# A minibinder against a bacterial protein-ADP-ribose hydrolase

Target hydrolase sequence: MNQDERRRLLLQGLLDERRSWMGDDSADDASGISIPNDPDQQRILLRALMNVREPYPVDERLLRIQDDYLHAETAVKGITDIADLTPIRTVPSAGTQTELYLWQGDITTLRCDAIVNAANSGMTGCYAPNHRCIDNAIHTYAGMELRLACAELMERQGYPEPTGQAKISPAFNLPCRYVLHTIGPIVDGRVTAEHDRLLASCYRSCLRLAAEHGLESVVFCCISTGEFHFPNERAAAIAIHTVEEFTAERTSVRKVVFNVFKDTDYEIYERLLRTERSADRPTG

Starting binder, 91 residues: MSYEEEAEAMIREYKEESPGEGSPEYKDFVRKLMKEKRKFLKELAKAKTPEEKKKVYDKFLFIQNTIMIKHFLLLAKVKGVDYDNDSDLKQ

Predicted starting complex, target first:
Amino acid sequence: MNQDERRRLLLQGLLDERRSWMGDDSADDASGISIPNDPDQQRILLRALMNVREPYPVDERLLRIQDDYLHAETAVKGITDIADLTPIRTVPSAGTQTELYLWQGDITTLRCDAIVNAANSGMTGCYAPNHRCIDNAIHTYAGMELRLACAELMERQGYPEPTGQAKISPAFNLPCRYVLHTIGPIVDGRVTAEHDRLLASCYRSCLRLAAEHGLESVVFCCISTGEFHFPNERAAAIAIHTVEEFTAERTSVRKVVFNVFKDTDYEIYERLLRTERSADRPTG
Amino acid sequence: MSYEEEAEAMIREYKEESPGEGSPEYKDFVRKLMKEKRKFLKELAKAKTPEEKKKVYDKFLFIQNTIMIKHFLLLAKVKGVDYDNDSDLKQ
């Protein structure tokens, strides 16, 4: 089965599900969505349908088609292995060393032990169709299994995930092994010391979970600096400090990647990582 | 958050994240979202139980995401823009 056939089967299956869920109230604007002929329009539709889908059970045959489809899509994007990256800083840590990396790339294409998702407190992903955020991308390329797994975790917990805390899930169709989902502080107005503590808690909670699972590598996105309005430079300083503080103690975590999307974040992290090395300069 | 507040937040997000601001297509998209919001608020006011309110809200969500999906497909067809591009992701 080729990618065009997989995509068409997924589109048909998801649209059939939607018709069965709509019931009698499928009038005017709820009328059927047609599968476009253009492959790129089909990709847009497929992502949108996956994004809006509630965490209901999925037919296993449809999941197998999805898994093959997503693996092939990620392979076309190009998988980067953390082993092929060059660290920007190496620090002594508990009789060994910790490697810090700065990487500008698509976090969904990185082969490593764990990536960090900047999640919301409901923790079942971004439901906005084709929304250009990391939570949407992670859920899209992990597949529908991720939302189902996160929904099960939250049902057992019985309350929203607190700011500064984290959960771990399998990564499903991503090239990493695990996803660490954390809830960053939302800054409304001026950033405060409480926001600082909560952001540091996100990094610490993720690293603790990674260590508990014996993971060697963790990839952090820029937590809270986008739509959560945490000032970028302040956030980067907290991220680097918290990671170095944690990895100074004995841990399985030896490789930490700071993944950035924007050139401004790259410039901030590059400056901080190259100029504030703990071995050669005062920390600050 | 109440269902009213969740609906307002979702519509704000859909408007802010949707392409084509200023075009006739975008104006029609917003008009459809707001029309269905008004219907939703009327139905929500009639709902008595938490279960009835959830059912009204779930129907509203389904209608809104259908409107959003159709908007993306329309703009992809008319403008040929790739909206499945993760090279510039937010947070």

In the starting complex, binder helix 3 lay across a hydrophobic patch formed by target Ile33, Leu45, Ala48, Val52 and Pro129. Helix 1 met the target loop carrying Ala128 and His131, while the binder's tail ran past target Arg47 toward Ile134 and Glu227. All complexes were modelled and all binding outcomes predicted from them; nothing was measured.

## Helix 3 and the tail

Design 1 introduced Ile67→Lys/Met68→Phe into the starting binder, the initial working design. Ile67 had no stable partner, and Met68 rested on target Pro129. The predicted effect was strongly negative. The binder could not be placed reliably, so its contacts offered no explanation and neither substitution could be singled out.

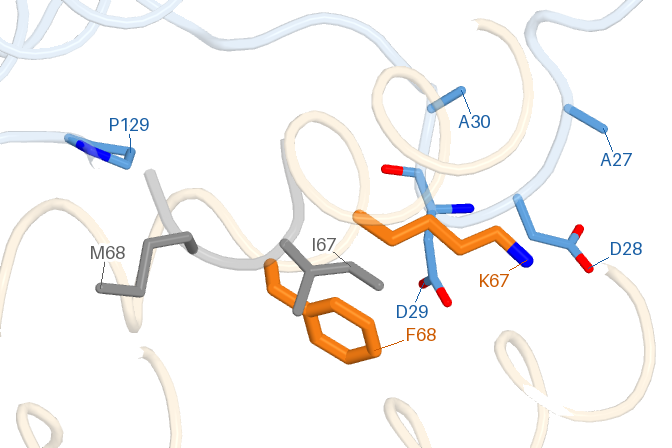
Ile67→Lys/Met68→Phe laid onto the earlier pose near target Asp28, Asp29 and Pro129, with old side chains gray, new ones orange and target residues blue. The close-ups each come from a single predicted structure, whose polar contacts are dashed; the text goes by what most predictions agree on, which may be fewer bonds.

Design 2 carried Phe62→Tyr/Lys90→His. Phe62 had touched target Arg18 and Met22; Lys90 had touched target Cys133, formed a salt bridge with Glu227 and made backbone hydrogen bonds to Arg132 and Ile134. The modelled interaction was about the same. Tyr62 kept both partners and added a backbone bond to Arg18, while His90 retained only the Ile134 bond, suggesting that the salt bridge was dispensable.

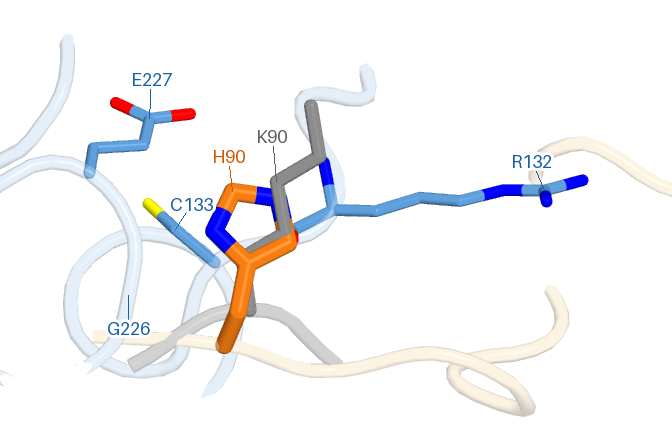
Lys90→His beside target Arg132, Cys133 and Glu227.

In design 3, Ile69→Thr/Leu89→Asp replaced two hydrophobic residues. Ile69 had sat among target Ile33, Ala48, Val52 and Pro129, and Leu89 against target Arg132, Cys133 and Phe261. The modelled interaction got weaker. Thr69 reached only Ile33 and Ala48, and Asp89 had no lasting contact. Polar groups probably suited these largely nonpolar surfaces poorly, though their separate costs were unresolved.

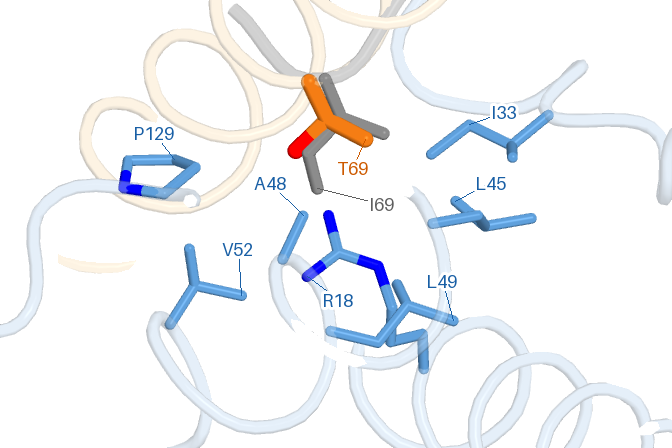
Ile69→Thr among target Ile33, Ala48, Val52 and Pro129.

Design 4 changed that same patch-facing isoleucine alone, with Ile69→Phe. The predicted effect was negative. The ring gained target Leu45 and Leu49 but lost Pro129, and the binder shifted, taking its Tyr14 off target Ala128 and Pro129. Phenylalanine seemed too bulky to fit without disturbing neighboring contacts.

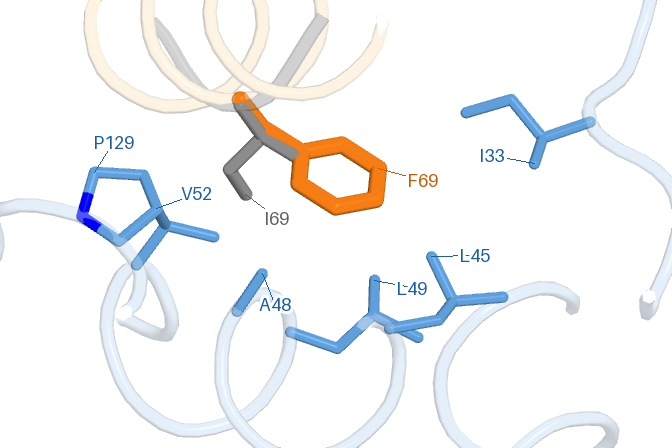
Ile69→Phe near target Ile33, Leu45 and Leu49, with the old binder laid onto the new pose.

Phe62→Trp/Leu89→Val made up design 5, altering the contacts with target Arg18 and Met22 and with target Arg132, Cys133 and Phe261, respectively. The predicted effect was neutral. Trp62 also reached target Trp21, Val89 lay against target Cys133 and Ile134, and binder Gln91 gained hydrogen bonds to target Cys222 and Gly226. A smaller hydrophobic residue at 89 appeared tolerable in this pairing.

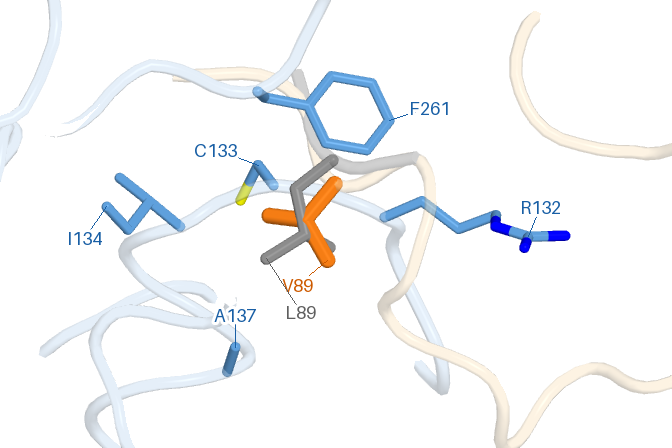
Leu89→Val beside target Cys133, Ile134 and Phe261.

Design 6 carried Phe62→Asp/Lys70→Gln, replacing the ring beside target Arg18 and Met22 and a lysine that had touched target Ile33 and bonded to the Ser31 backbone. The modelled interaction hardly changed. Asp62 touched Met22 and bonded to Arg18 through its own backbone, while Gln70 bonded to the backbone of target Gly32. Neither original side chain looked essential.

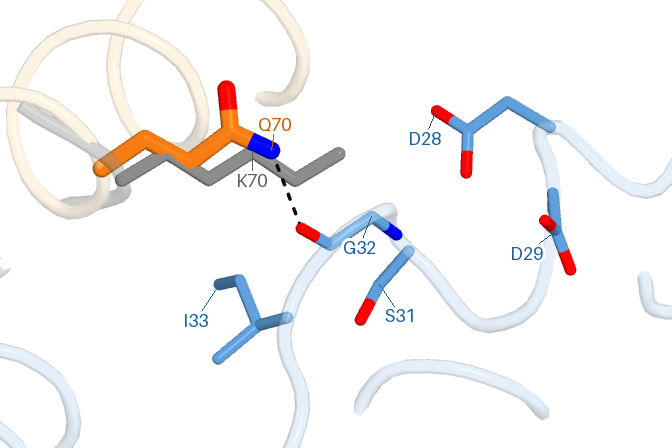
Lys70→Gln near target Ser31, Gly32 and Ile33.

In design 7, Ile69→Lys/Asp84→Arg changed the isoleucine on the hydrophobic patch and an aspartate paired with target Arg47. The modelled interaction became much weaker. The binder adopted a different pose, with Lys69 pairing with target Asp28 and touching Val52, and Arg84 lacking a stable partner. The cost of burying a charge and repulsion from Arg47 could both have contributed.

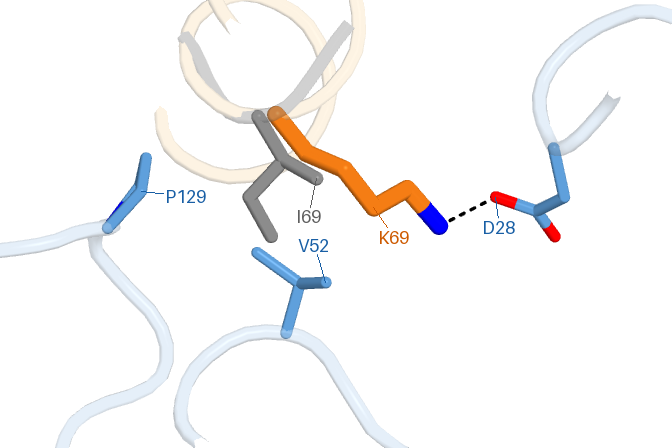
Ile69→Lys near target Asp28, Val52 and Pro129, with the old binder laid onto the new pose.

## The edges of helices 1 and 2

Design 8 carried Glu13→Asp/Lys32→Tyr. Glu13 had only grazed target Ala128 and His131, as Lys32 had target Asp29. The predicted effect was negative. Neither new residue engaged the target consistently, and binder Tyr14 lost target Ala128 and Pro129. The cause may have been indirect, through the stability or placement of the helices.

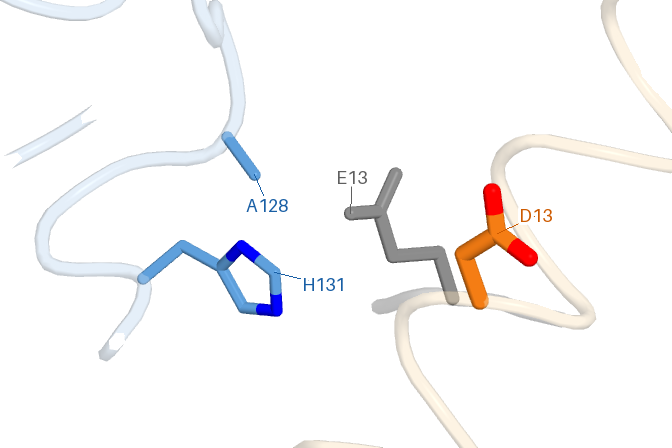
Glu13→Asp beside target Ala128 and His131.

## Either side of the hydrophobic patch

Design 9 isolated Phe62→Trp, at the contact with target Arg18 and Met22. The modelled interaction held level. The larger ring added target Trp21 and its backbone bonded to Arg18, but binder Tyr14 lost target Ala128 and binder Lys90 lost target Glu227. Gains and losses may have cancelled.

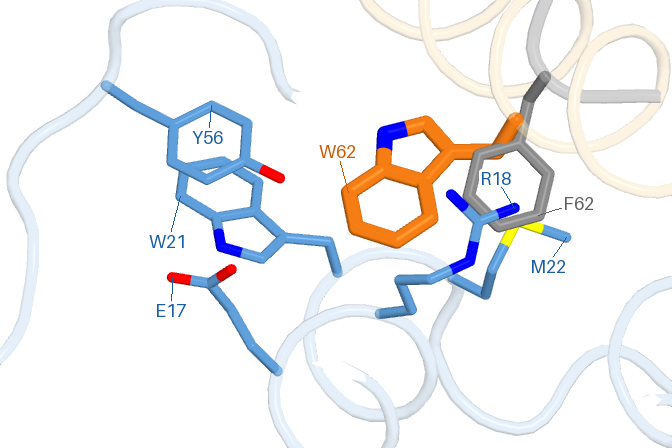
Phe62→Trp among target Arg18, Trp21 and Met22.

Design 10 placed Phe62→Tyr alone at the same contact. There was little predicted effect. Tyr62 retained target Arg18 and Met22 and added Ser31, consistent with a permissive position where extra contact counted for little.

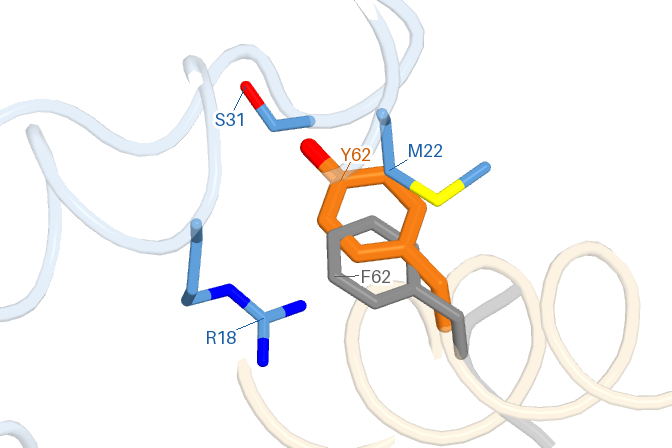
Phe62→Tyr near target Arg18, Met22 and Ser31.

With Phe62→Trp/Asp84→Trp, design 11 changed that ring along with the aspartate facing target Arg47. The modelled interaction was essentially unchanged. Trp62 kept target Arg18 and Met22, and Trp84 took over target Ile44 from binder Tyr83. The Asp84 salt bridge apparently contributed little or was compensated.

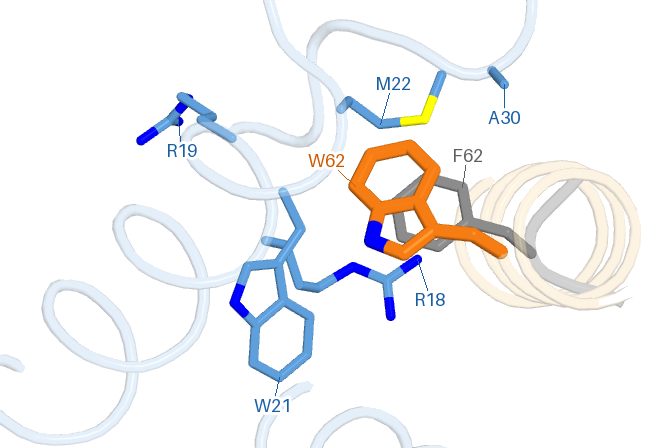
Phe62→Trp beside target Arg18, Trp21, Met22 and Ala30.

Design 12 carried Leu73→Phe/Asp84→Gly, at residues that had engaged target Leu45 and Arg47, respectively. A weaker modelled interaction followed. Phe73 met target Pro36 and Gln41 instead, Gly84 had no stable contact, and binder Tyr14 and Ile69 both lost target Pro129. The bulky ring or a more flexible tail may have unsettled the interface. The starting binder remained the working design.

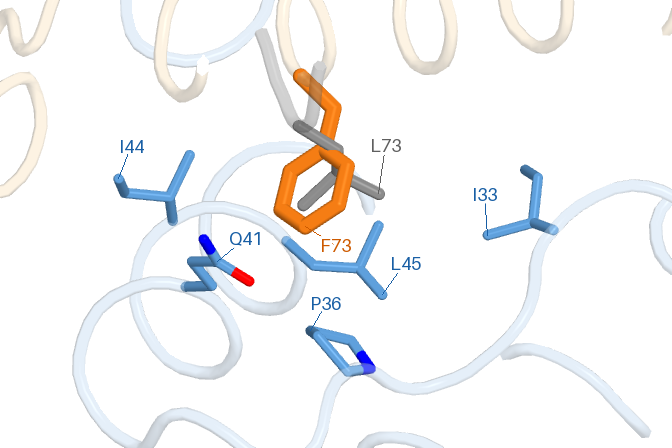
Leu73→Phe near target Pro36, Gln41 and Leu45.

## Around the target's Ala128–His131 loop

Design 13 introduced Glu17→Met. Binder Glu17 had rested against target His131, close to the similarly charged Glu227. The predicted effect was positive, and this became the working design. Met17 kept His131 and added target Ala128. It probably relieved charge repulsion while offering the loop a flexible, nonpolar side chain.

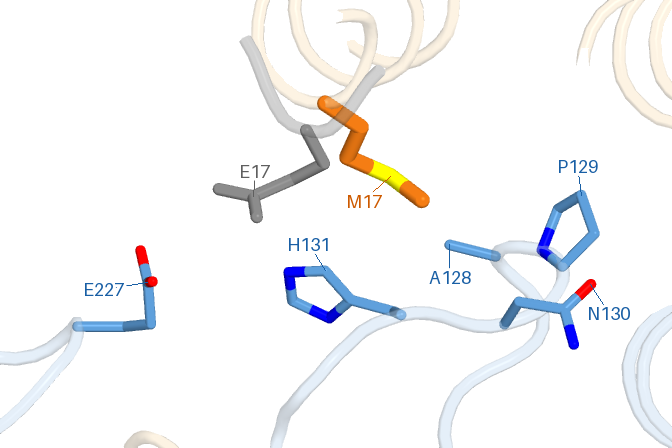
Glu17→Met beside target Ala128, His131 and Glu227.

Design 14 added Phe72→Ile/Asp84→Asn. In the working design's model, Phe72 only brushed target Pro129 and Asn130, and Asp84 had no consistent partner. The modelled interaction got stronger, and both substitutions were carried forward. Ile72 settled against Pro129 and Asn130, Asn84 met target Arg43, and binder Leu73 gained target Gln41 and Ile44. A closer fit of helix 3 was a plausible reason, although neither substitution was tested alone.

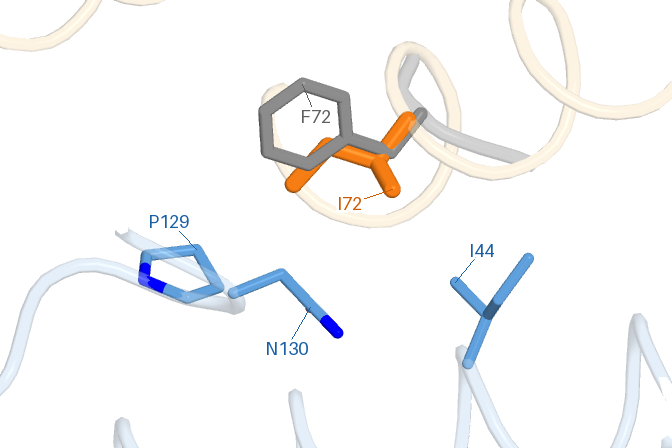
Phe72→Ile near target Ile44, Pro129 and Asn130.

Design 15 carried Met17→Phe/Tyr83→Leu. Met17 had touched target Ala128 and His131, and Tyr83 had spanned target Ile44 and Asn130. The predicted effect was negative, and the pair was dropped. Phe17 kept the same partners, whereas Leu83 reached only Ile44. Losing Asn130, or fitting a rigid ring against the loop, might have been responsible.

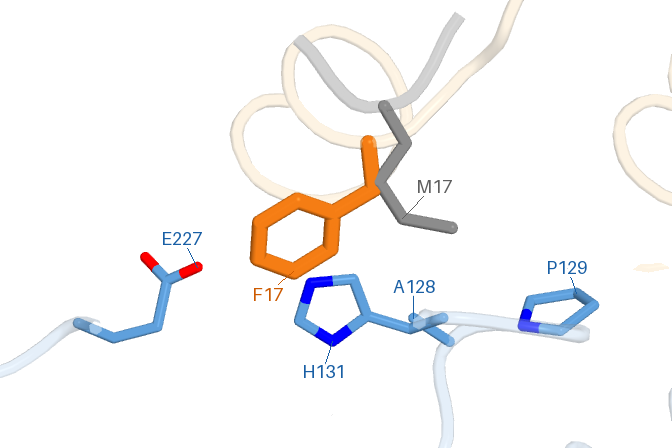
Met17→Phe beside target Ala128, Pro129 and His131.

## The tail beside target Cys221

Design 16 introduced Gln91→Met. Gln91 had contacted target Ile134, Cys221 and Cys222, with a backbone hydrogen bond to Glu227. The modelled interaction stayed about the same, and the substitution was not kept. Met91 preserved those contacts and added target Phe261, suggesting that either side chain filled the space adequately.

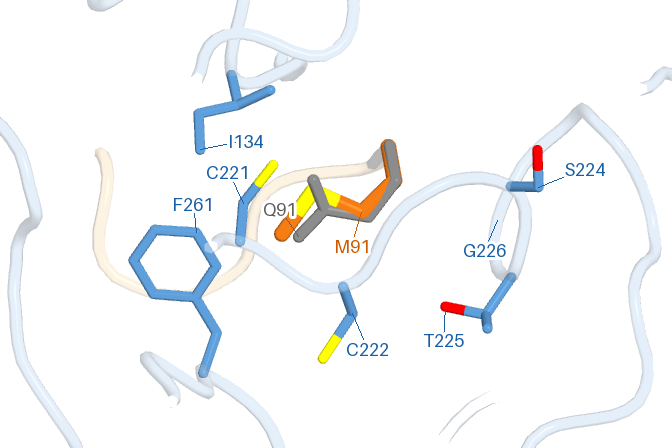
Gln91→Met among target Ile134, Cys221, Cys222 and Phe261.

## What this target wants from a binder

The best overall was design 14, carrying Glu17→Met/Phe72→Ile/Asp84→Asn. Its interface was confidently predicted, and its modelled interaction was much stronger than that of the starting binder.

Its sequence: MSYEEEAEAMIREYKEMSPGEGSPEYKDFVRKLMKEKRKFLKELAKAKTPEEKKKVYDKFLFIQNTIMIKHILLLAKVKGVDYNNDSDLKQ

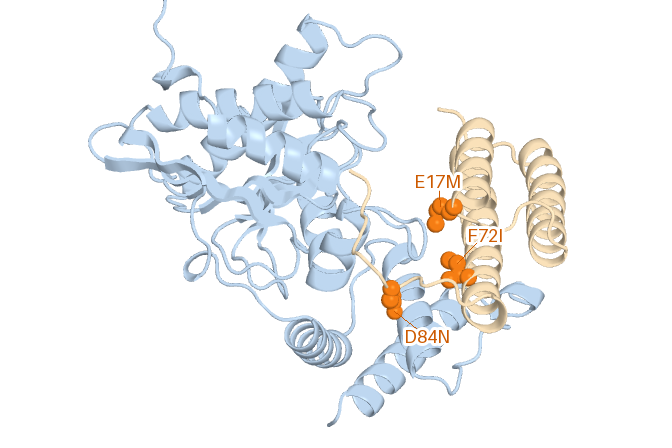
The whole complex, with the target pale blue, the binder pale orange and the Glu17→Met/Phe72→Ile/Asp84→Asn side chains as orange spheres.

The predictions favored aliphatic side chains along binder helix 3: Ile69 on the hydrophobic patch, Leu73 beside it, and Ile72, tested only together with Asn84. Near target His131 and Glu227, they preferred uncharged methionine to glutamate at binder position 17. The best model also kept binder Tyr14 and Met68 on target Pro129, along with Tyr83, a hydrophobic residue at 89, the Asp86 salt bridges and the backbone hydrogen bonds of the binder's tail, though these were not tested separately. Binder positions 62, 70, 90 and 91 tolerated the alternatives tried.

The predictions disfavored an aromatic ring at 69. Paired substitutions also cautioned against polar or charged residues there, aspartate at 89, phenylalanine at 73, and the combinations Lys67/Phe68, Asp13/Tyr32 and Phe17/Leu83. Several designs with weaker modelled interactions lost the contact between binder Tyr14 and target Pro129, so it appeared worth preserving.